# Study guide: an antibody Fv against a DUF3850 domain-containing protein

The target is a DUF3850 domain-containing protein from Bacteria.

Target sequence: MSKTHHLKTDHDMFRAVIAGKKTCEIRFDDRGFKVGDTLILKETLYTGEEMKGSESMPLIYTGYEHMTKIKHILRGPVYGLMEGWVILSI

Starting Fv, with VH and VL each numbered sequentially from its own first residue: VH: EVKLVESGGGLVQPGGSLSLSCAASGFTFSDYYMTWVRQPPGKALEWLALIRTARQGGTTEYSASVKGRFTISRDNSQSILYLQMNALRAEDSATYYCTRDSIEKRAMDYWGQGTTLTVSS VL: DIQMTQSPASLSVSVGETVTITCRATKNINKYVAWYQQKQGRSPQLLVYAASNLADGVPSRFSGSGSGTQFSLRINSLQSEDFGNYYCQHNMMMPLTFGGGTKLEIK

The predicted pose of the binder on its target:
């Protein structure tokens, strides 16, 4: 059964995917990504770094989202990609 | 050529209901966010609602002014956007526009001609 | 919610003049402002998106600028077909609110 994964996405990375310039996602695989799974990239108002550093910058979604599917998975460790990390081709 | 054509406007009593539709052509309807925007006579534009693509589950967003009373929906097989309006009030009197929301441009890049709702006794 | 304050509410100008319309956002909206033109009795049309990009078919006498909270639409060498209403809108996050509009009239 294919799964749907909802991923928080920083503004710049979201726009790069929309523009067709970024065709992959690099994530720690804490949920069992598989080829054919759906990704819903959800743009956040504040970056992940901003949210870590400030209580005044809470998780807020802009409402812009992008749906894509995982075509291929490269699993670390390989070529500097650490163990537990994946590159998801989309 | 991209076309959006609204219909279904008319005269209703306060508390009544009306459904608007918007026929879309000239683009892949199912790939776009769609919205409704209204304009009371002589007044500014007001964003009302947005519906995401079918592949994203057709999820919706509403302005506070219409949430709970209006329902946006889409039929991707016929390329039709809908707005169901319930519990209508005098302040809902306006011209209603169907718009296409381009995520890439981050703007409403095409608008229909509008359909007019009058809520009056 | 993010509000857009648009000024002036109206302008009375002659053909050939240059005008500037401004919008201020209550929060940083990056460059996510759009400008729309609505001619008398017609529906709005997109002029500018992402603060400074002209929509297809829009004459080069139109230009948009700004970032953060302060934005402008400039119309050089006004033509008779440019009279009507102008609206800004932020597209940073839902709800996607509009400014109050600017009516551009013949002097």
């Amino acid at each position: 059964m294919s799964k749907t994964h909802h991923l928080k996405t920083d503004h710049d990375m979201f726009r790069a995917v929309i523009a067709g310039k970024k065709t992959c996602e690099i994530r720690f695989d804490d949920r069992g990504f598989k080829v054919g799974d759906t990704l819903i990239l959800k743009e956040t108002l504040y970056t992940g770094e901003e949210m870590k550093g400030s209580e005044s910058m809470p998780l807020i979604y802009t409402g812009y989202e992008h749906m894509t599917k995982i075509k291929h998975i490269l699993r670390g460790p390989v070529y500097g990609l650490m163990e537990g990390w994946v590159i998801l081709s989309i | 050529e991209v076309k959006l054509v609204e219909s279904g406007g008319g005269l209703v009593q306060p508390g009544g209901s009306l459904s608007l539709s918007c026929a879309a052509s000239g683009f892949t309807f199912s790939d776009y966010y769609m919205t409704w925007v209204r304009q009371p006579p002589g007044k500014a534009l007001e964003w009302l609602a947005l519906i995401r693509t079918a592949r994203q589950g057709g999820t919706t967003e509403y302005s506070a002014s219409v949430k709970g009373r209006f329902t946006i929906s889409r039929d991707n097989s016929q390329s039709i956007l809908y707005l169901q309006m319930n519990a209508l009030r005098a302040e809902d009197s306006a011209t209603y526009y169907c718009t296409r929301d381009s995520i890439e441009k981050r703007a409403m890049d095409y608008w229909g001609q509008g359909t007019t709702l009058t809520v009056s006794s | 919610d993010i509000q857009m304050t648009q000024s002036p509410a109206s302008l009375s100008v002659s053909v050939g003049e240059t005008v500037t319309i401004t919008c201020r956002a209550t929060k940083n909206i990056n460059k996510y402002v759009a400008w729309y033109q609505q001619k008398q009795g017609r529906s709005p049309q997109l002029l500018v998106y992402a603060a400074s990009n002209l929509a297809d078919g829009v004459p080069s006498r139109f230009s948009g600028s700004g970032s953060g909270t302060q934005f402008s639409l400039r119309i050089n060498s006004l033509q008779s077909e440019d009279f009507g209403n102008y609206y800004c809108q932020h597209n940073m996050m839902m709800p996607l609110t509009f400014g109050g509009g600017t009516k551009l009239e013949i002097k």

Every structure and every outcome described here is a model's prediction, not a laboratory measurement.

## VH arginine 52 to threonine

Q: In the starting design, the first reference, the side chain of VH Arg52 (CDR-H2) hydrogen-bonds to the backbone of the target's Gly63 and forms a salt bridge with the target's Glu65. What happens to binding of the target when the binder carries arginine 52 to threonine?

A: Binding probably deteriorates, by a large margin, so the reference stays. The model gives no reliable placement for Thr52. A likely reason is that threonine is short and uncharged, so it cannot replace arginine's charge pairing with Glu65.

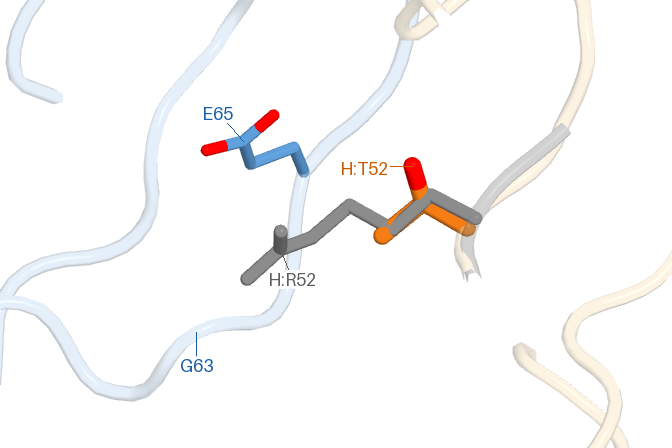
VH arginine 52 to threonine, laid onto the earlier design's pose, with the old side chain gray, the new one orange and the target's Gly63 and Glu65 blue. Here and below, any dashes link polar atoms that lie close in one sampled model; only those that persist from model to model count as bonds in the text.

## VH glutamine 56 to asparagine

Q: VH Gln56 (CDR-H2) uses its side chain to hydrogen-bond to the backbone of the target's Glu65. Assess whether the glutamine 56 to asparagine variant is likely to gain or lose affinity for the target.

A: Likely to gain affinity, so this mutant becomes the reference. Asn56 only grazes the target's Ile40, Glu65, His66 and Met67, while the backbone of VL Asn91 picks up a hydrogen bond to the target's Tyr64. The swap keeps the amide on a shorter side chain, but the contacts do not clearly explain the gain.

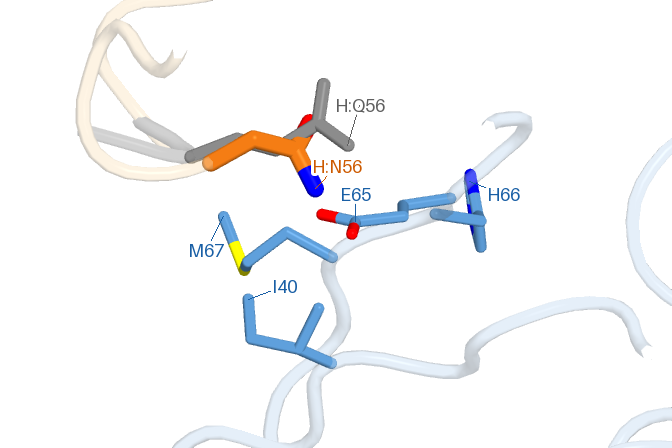
VH glutamine 56 to asparagine, with the target's Ile40, Glu65, His66 and Met67.

## VL methionine 92 to isoleucine

Q: VL Met92 (CDR-L3) rests against the target's Leu45. Does methionine 92 to isoleucine undermine what the reference already does well against the target?

A: Yes, it probably undermines it, and the reference is kept. Ile92 still touches Leu45, but the backbone hydrogen bonds from VH Ile103 to the target's Arg15 and from VL Asn91 to Tyr64 disappear. VL Lys31 also ends up near Arg15, and that meeting of two positive charges may contribute to the loss.

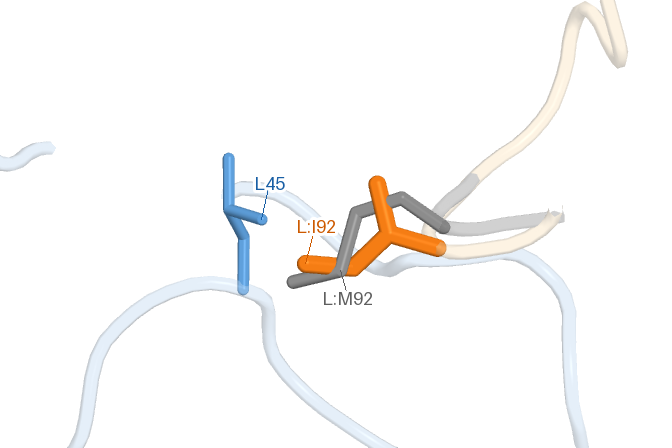
VL methionine 92 to isoleucine, with the target's Leu45.

## VH alanine 54 to lysine, VH arginine 55 to glutamine, VL tyrosine 32 to phenylalanine

Q: VH Ala54 has no steady contact, VH Arg55 lies against the target's Met67, and VL Tyr32 (CDR-L1) both hydrogen-bonds to and stacks on the target's His11. What happens to binding of the target when the binder carries all three swaps?

A: Binding probably stays level, and the reference does not change. Lys54 finds no steady partner, Gln55 keeps Met67, and Phe32 covers His11 and Arg15 without the hydrogen bond. Three backbone hydrogen bonds, from VH Ile103, VH Glu104 and VL Asn91, are lost. Phenylalanine keeps the aromatic ring, which may be why losing the hydroxyl costs little here.

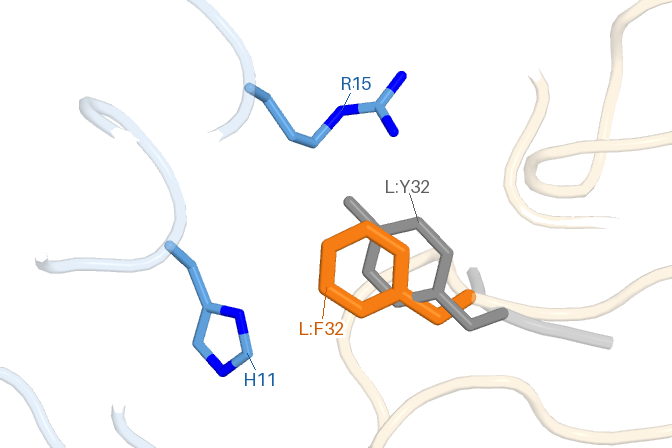
VL tyrosine 32 to phenylalanine, with the target's His11 and Arg15.

## VH tyrosine 33 to histidine

Q: The side chain of VH Tyr33 (CDR-H1) hydrogen-bonds to the backbone of the target's Glu65. Assess whether the tyrosine 33 to histidine variant is likely to gain or lose affinity for the target.

A: Likely to lose affinity, and heavily; the reference holds its place. His33 merely brushes Glu65, and the backbone hydrogen bonds from VH Ile103 and Glu104 to the target's Arg15 go too. Histidine has a smaller ring and no phenol hydroxyl, which probably leaves it a poor stand-in.

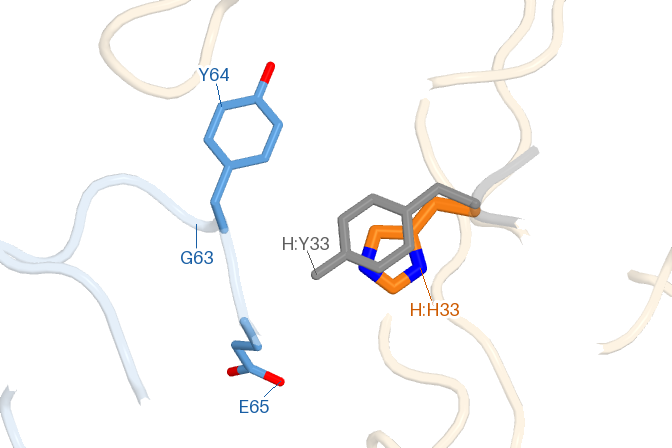
VH tyrosine 33 to histidine, with the target's Gly63, Tyr64 and Glu65.

## VH arginine 52 to glycine, VH arginine 55 to lysine, VH glutamate 104 to leucine, VL tyrosine 32 to phenylalanine

Q: VH Arg52 holds the target's Gly63 and Glu65, VH Arg55 lies against Met67, the backbone of VH Glu104 hydrogen-bonds to Arg15, and VL Tyr32 engages His11. Does this set of four swaps undermine what the reference already does well against the target?

A: Yes, it is predicted to undermine it badly, and the reference stands. None of the four new residues can be placed with confidence. Glycine has no side chain to reach Glu65, a plausible contributor, but the effects of the four cannot be separated.

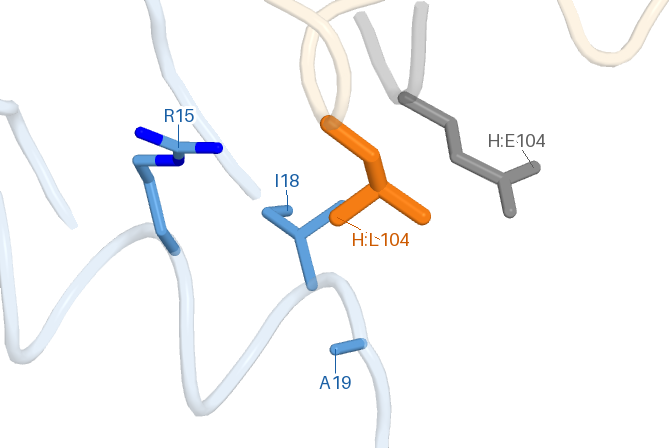
VH glutamate 104 to leucine, with the target's Arg15, Ile18 and Ala19.

## VH tyrosine 33 to histidine, VH arginine 106 to methionine, VL tyrosine 32 to arginine, VL methionine 93 to glycine

Q: VH Tyr33 bonds to the backbone of the target's Glu65. VH Arg106 (CDR-H3) makes a salt bridge with Glu43 and covers Tyr64, though it sits near the like-charged Arg15. VL Tyr32 engages His11, and VL Met93 (CDR-L3) touches Leu45 and Thr62. What happens to binding of the target when the binder carries all four swaps?

A: Binding probably deteriorates sharply, so the reference remains. The model cannot settle any of the new side chains. Histidine 33 is already predicted to be costly alone, and methionine 106 cannot pair with Glu43, but the shares of blame stay unknown.

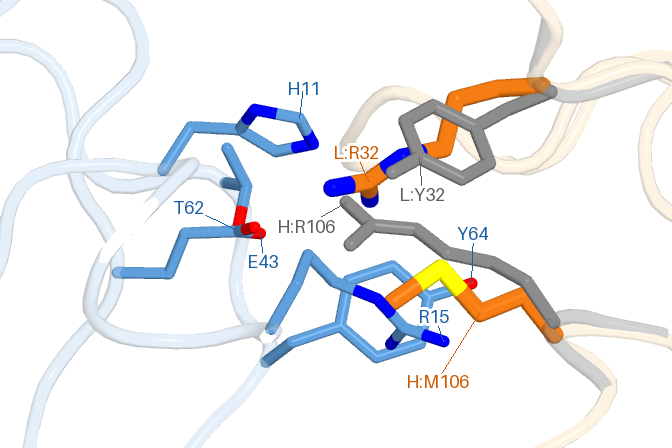
VL tyrosine 32 to arginine and VH arginine 106 to methionine, laid onto the earlier design's pose, with the target's His11, Arg15, Glu43, Thr62 and Tyr64.

## VH tyrosine 33 to alanine, VH arginine 52 to lysine, VH asparagine 56 to aspartate

Q: VH Tyr33 bonds to the backbone of the target's Glu65, VH Arg52 holds Gly63 and Glu65, and VH Asn56 lightly touches Ile40, Glu65, His66 and Met67. Assess whether the variant with all three swaps is likely to gain or lose affinity for the target.

A: Likely to lose affinity, by a wide margin; the reference is unchanged. Ala33 makes no steady contact. Lys52 keeps the bond to Gly63's backbone but not its hold on Glu65, while Asp56 gains a hydrogen bond to His66. Removing the whole Tyr33 ring is a likely contributor, though the swaps are not tested apart here.

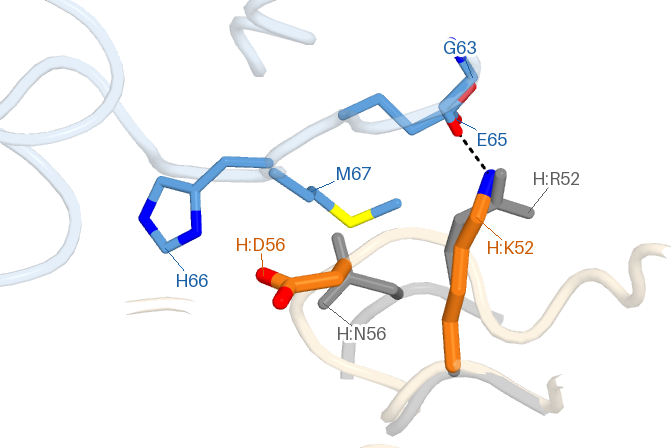
VH asparagine 56 to aspartate and VH arginine 52 to lysine, with the old binder laid onto the new pose and the target's Gly63, Glu65, His66 and Met67.

## VH arginine 55 to glutamine, VH isoleucine 103 to leucine, VH lysine 105 to leucine, VL tyrosine 32 to phenylalanine

Q: VH Arg55 lies against the target's Met67. VH Ile103 (CDR-H3) nestles against Phe14, Ile18 and Tyr64, with a backbone hydrogen bond to Arg15. VH Lys105 has no steady contact, and VL Tyr32 engages His11. Does this set of swaps undermine what the reference already does well against the target?

A: No, it probably builds on it, and this mutant becomes the reference. Gln55 keeps Met67, Leu103 keeps Ile18 and Tyr64, Leu105 touches nothing steadily, and Phe32 stays on His11, where VL Met92 joins it. Several backbone hydrogen bonds vanish, so the contacts do not plainly explain the gain, and no single swap can claim it.

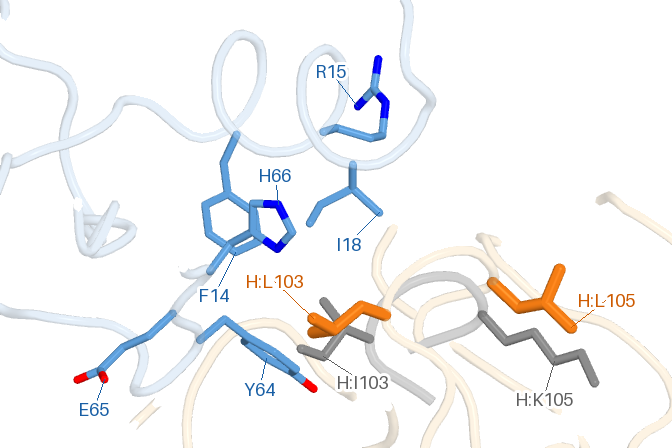
VH isoleucine 103 to leucine and VH lysine 105 to leucine, with the target's Phe14, Arg15, Ile18, Tyr64, Glu65 and His66.

## VH arginine 106 to tyrosine

Q: VH Arg106 makes a salt bridge with the target's Glu43 and covers Tyr64. What happens to binding of the target when the binder carries arginine 106 to tyrosine?

A: Binding probably deteriorates, and greatly, so the reference stays. Tyr106 hydrogen-bonds to Arg15 and touches Ile18 and Tyr64, yet the salt bridge is gone. Neutral tyrosine cannot balance Glu43's charge, which probably outweighs the new contacts.

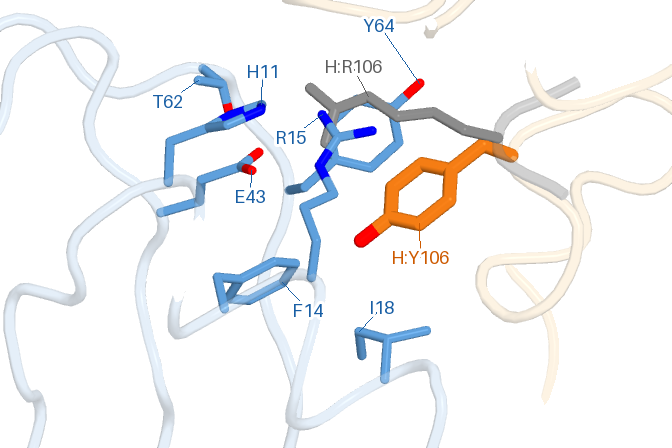
VH arginine 106 to tyrosine, with the target's His11, Phe14, Arg15, Ile18, Glu43, Thr62 and Tyr64.

## VH aspartate 101 to histidine, VL lysine 31 to serine, VL methionine 92 to isoleucine

Q: VH Asp101 (CDR-H3) just grazes the target's Tyr64, VL Lys31 has no steady contact, and VL Met92 touches His11 and Leu45. Assess whether the variant with all three swaps is likely to gain or lose affinity for the target.

A: Likely to gain affinity, and the mutant becomes the reference. His101 now hydrogen-bonds to Tyr64 and lies against it, Ser31 stays free, and Ile92 keeps both of its neighbors. The new aromatic, polar contact at Tyr64 may help, but the credit belongs to the set.

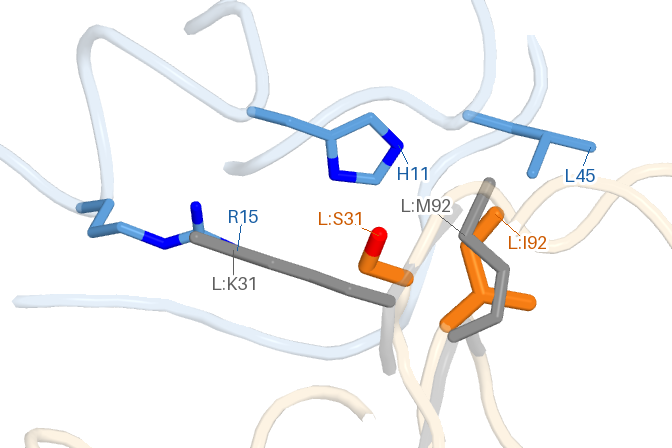
VL methionine 92 to isoleucine and VL lysine 31 to serine, with the target's His11, Arg15 and Leu45.

## VH asparagine 56 to isoleucine, VH histidine 101 to methionine, VH leucine 103 to aspartate, VH arginine 106 to lysine

Q: VH Asn56 touches the target's Glu65 and His66, VH His101 bonds to and covers Tyr64, VH Leu103 sits on Ile18 and Tyr64, and VH Arg106 pairs with Glu43. Does this set of swaps undermine what the reference already does well against the target?

A: Yes, it probably undermines it severely, and the reference is retained. Ile56 keeps only Glu65, Met101 loses the hydrogen bond, and Asp103 makes only faint contact. Lys106 preserves the salt bridge. Placing a charged aspartate beside greasy Ile18 is a plausible part of the problem.

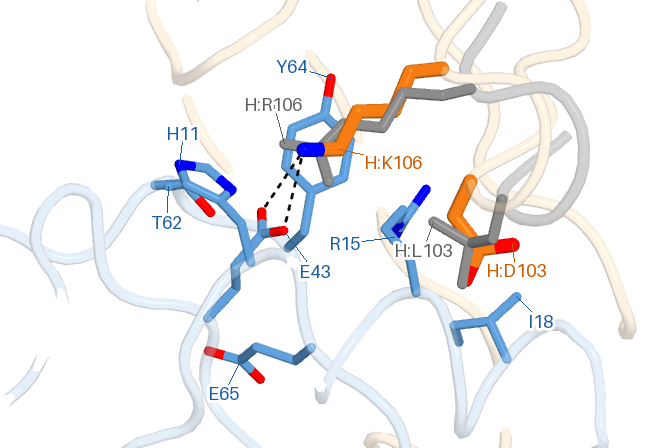
VH arginine 106 to lysine and VH leucine 103 to aspartate, with the target's His11, Arg15, Ile18, Glu43, Thr62, Tyr64 and Glu65.

## VL isoleucine 92 to tyrosine

Q: VL Ile92 touches the target's His11 and Leu45. What happens to binding of the target when the binder carries isoleucine 92 to tyrosine?

A: Binding probably deteriorates, and the reference stays. Tyr92 reaches the same two residues, so the contacts do not explain the loss; the bulk of the larger ring may fit less well.

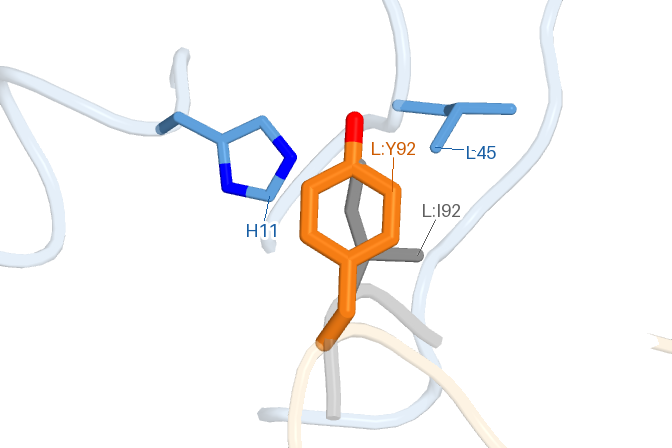
VL isoleucine 92 to tyrosine, with the target's His11 and Leu45.

## VL isoleucine 92 to serine

Q: The same VL Ile92, against the target's His11 and Leu45, is now made small. Assess whether the isoleucine 92 to serine variant is likely to gain or lose affinity for the target.

A: Likely to lose affinity, so the reference is kept. Ser92 has only glancing contact with Glu43, Leu45, Thr62 and Tyr64, and His11 is left uncovered. A small polar side chain probably offers too little greasy surface here.

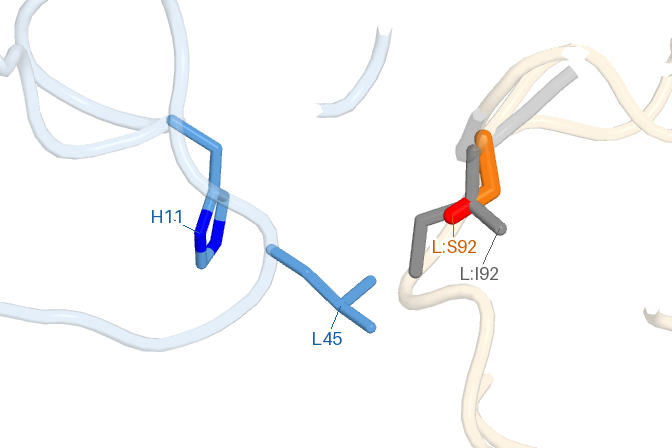
VL isoleucine 92 to serine, with the target's His11 and Leu45.

## VH arginine 52 to threonine, VH leucine 103 to threonine, VH arginine 106 to lysine

Q: VH Arg52 holds the target's Gly63 and Glu65, VH Leu103 sits on Ile18 and Tyr64, and VH Arg106 pairs with Glu43. Does this set of swaps undermine what the reference already does well against the target?

A: Yes, it is expected to undermine it heavily, and the reference stands. Thr52 loses its contacts, Thr103 gives up Ile18, and VL Leu96 leaves Tyr64, while Lys106 keeps its salt bridge. Threonine 52 is the likeliest contributor, since it is also predicted to be costly alone.

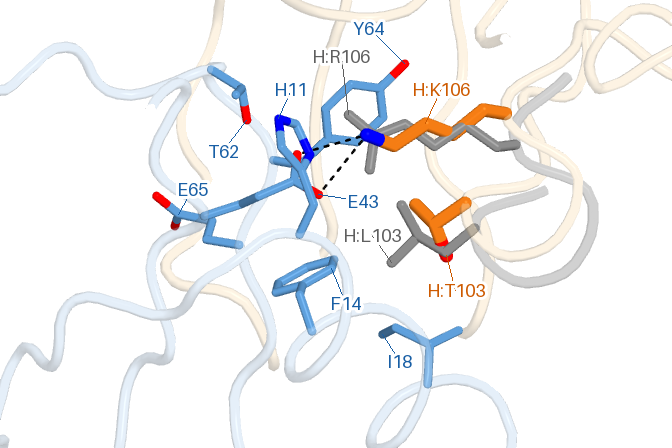
VH arginine 106 to lysine and VH leucine 103 to threonine, with the target's His11, Phe14, Ile18, Glu43, Thr62, Tyr64 and Glu65.

## VH arginine 106 to tryptophan, VL asparagine 91 to isoleucine, VL methionine 93 to isoleucine, VL methionine 94 to serine

Q: VH Arg106 pairs with the target's Glu43, and the backbone of VL Asn91 hydrogen-bonds to Tyr64. VL Met93 touches Leu45 and Thr62. VL Met94 shares a backbone-to-backbone hydrogen bond with Thr62 and covers Gly63 and Tyr64. What happens to binding of the target when the binder carries all four swaps?

A: Binding probably deteriorates by a large margin, and the reference remains. Trp106 spreads over Phe14, Arg15, Ile18 and Tyr64 but loses Glu43. Ile93 keeps its contacts, Ser94 has none that are steady, and Ile91's backbone bonds to Arg15 instead. The missing positive charge at 106 is a likely factor, not an isolated one.

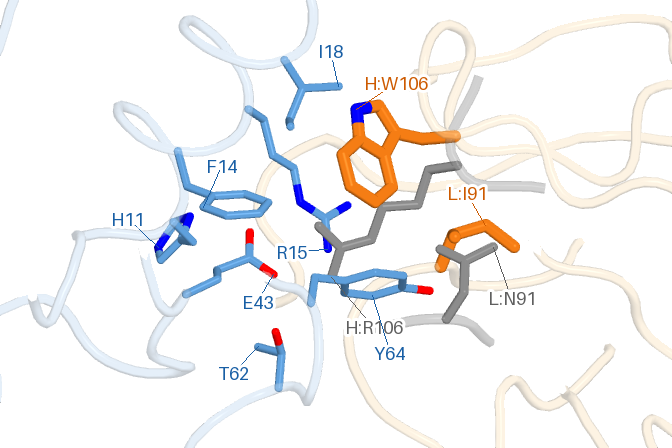
VH arginine 106 to tryptophan and VL asparagine 91 to isoleucine, with the target's His11, Phe14, Arg15, Ile18, Glu43, Thr62 and Tyr64.

## VH arginine 52 to lysine

Q: VH Arg52 hydrogen-bonds to the backbone of the target's Gly63 and lies against Glu65. Assess whether the arginine 52 to lysine variant is likely to gain or lose affinity for the target.

A: Likely neither; affinity probably holds, and the reference is not replaced. Lys52 keeps both contacts and forms a salt bridge with Glu65. The shared positive charge probably explains why the two are interchangeable here.

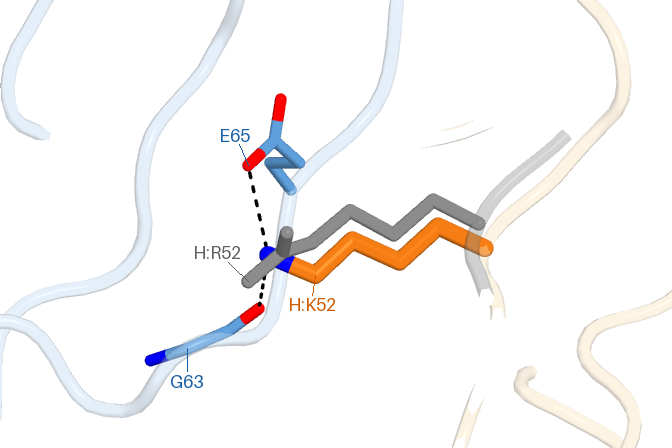
VH arginine 52 to lysine, with the target's Gly63 and Glu65.

## VH glutamine 55 to arginine, VH asparagine 56 to alanine, VL phenylalanine 32 to tyrosine, VL methionine 94 to tyrosine

Q: VH Gln55 lies against the target's Met67, VH Asn56 touches Glu65 and His66, VL Phe32 covers His11, and VL Met94 engages Thr62, Gly63 and Tyr64. Does this set of swaps undermine what the reference already does well against the target?

A: Yes, it probably undermines it, and by a large margin, so the reference is unchanged. No new side chain has a dependable position, so the contacts cannot say which swap matters most. Alanine 56 does remove a polar group, one possible factor.

## The final design

The overall best is the mutant that brought in VH His101, VL Ser31 and VL Ile92, on top of the earlier VH Asn56, Gln55, Leu103 and Leu105 and VL Phe32. It is predicted to bind far better than the starting design.

Final Fv, VH and VL: VH: EVKLVESGGGLVQPGGSLSLSCAASGFTFSDYYMTWVRQPPGKALEWLALIRTAQNGGTTEYSASVKGRFTISRDNSQSILYLQMNALRAEDSATYYCTRHSLELRAMDYWGQGTTLTVSS VL: DIQMTQSPASLSVSVGETVTITCRATKNINSFVAWYQQKQGRSPQLLVYAASNLADGVPSRFSGSGSGTQFSLRINSLQSEDFGNYYCQHNIMMPLTFGGGTKLEIK

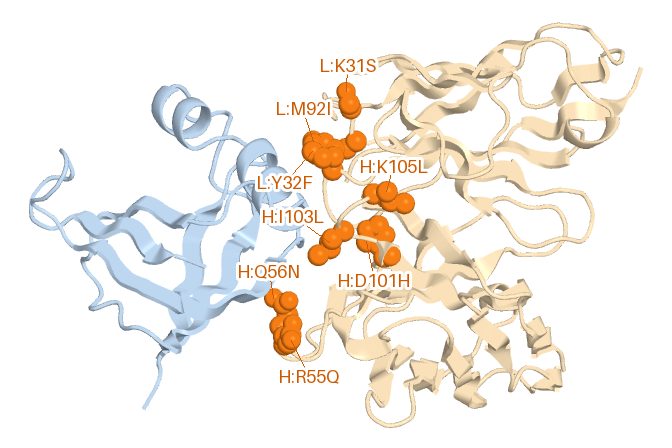
The whole final complex, with the target pale blue, the binder pale orange and the side chains that differ from the start shown as orange spheres.

## What this target wants from a binder

The predictions favor a VH that meets the target's acidic residues with positive charge. Position 52 wants arginine or lysine near Glu65; threonine is costly alone. Position 106 wants arginine facing Glu43: tyrosine is costly alone, and lysine keeps the salt bridge but appears only in losing sets, so it remains unresolved.

VH position 33 favors tyrosine, bonded to Glu65's backbone; histidine fails alone, and alanine fails within a set. Asparagine is preferred to glutamine at 56. At 103, a greasy leucine suits Ile18 and Tyr64, while aspartate and threonine appear only in losing sets. Histidine 101 looks promising against Tyr64, though it was never tested alone.

On VL, position 92 favors a mid-sized greasy side chain by His11 and Leu45. Isoleucine loses to methionine in one background yet belongs to a winning set in another, and both tyrosine and serine fall short of it. Phenylalanine 32 is tolerated over His11. Methionines 93 and 94 cover the loop around Thr62, but their swaps come only in losing sets, so their own weight is uncertain.

The pattern to avoid is giving up charge at VH 52 or 106, or the tyrosine at VH 33, in exchange for new contacts elsewhere.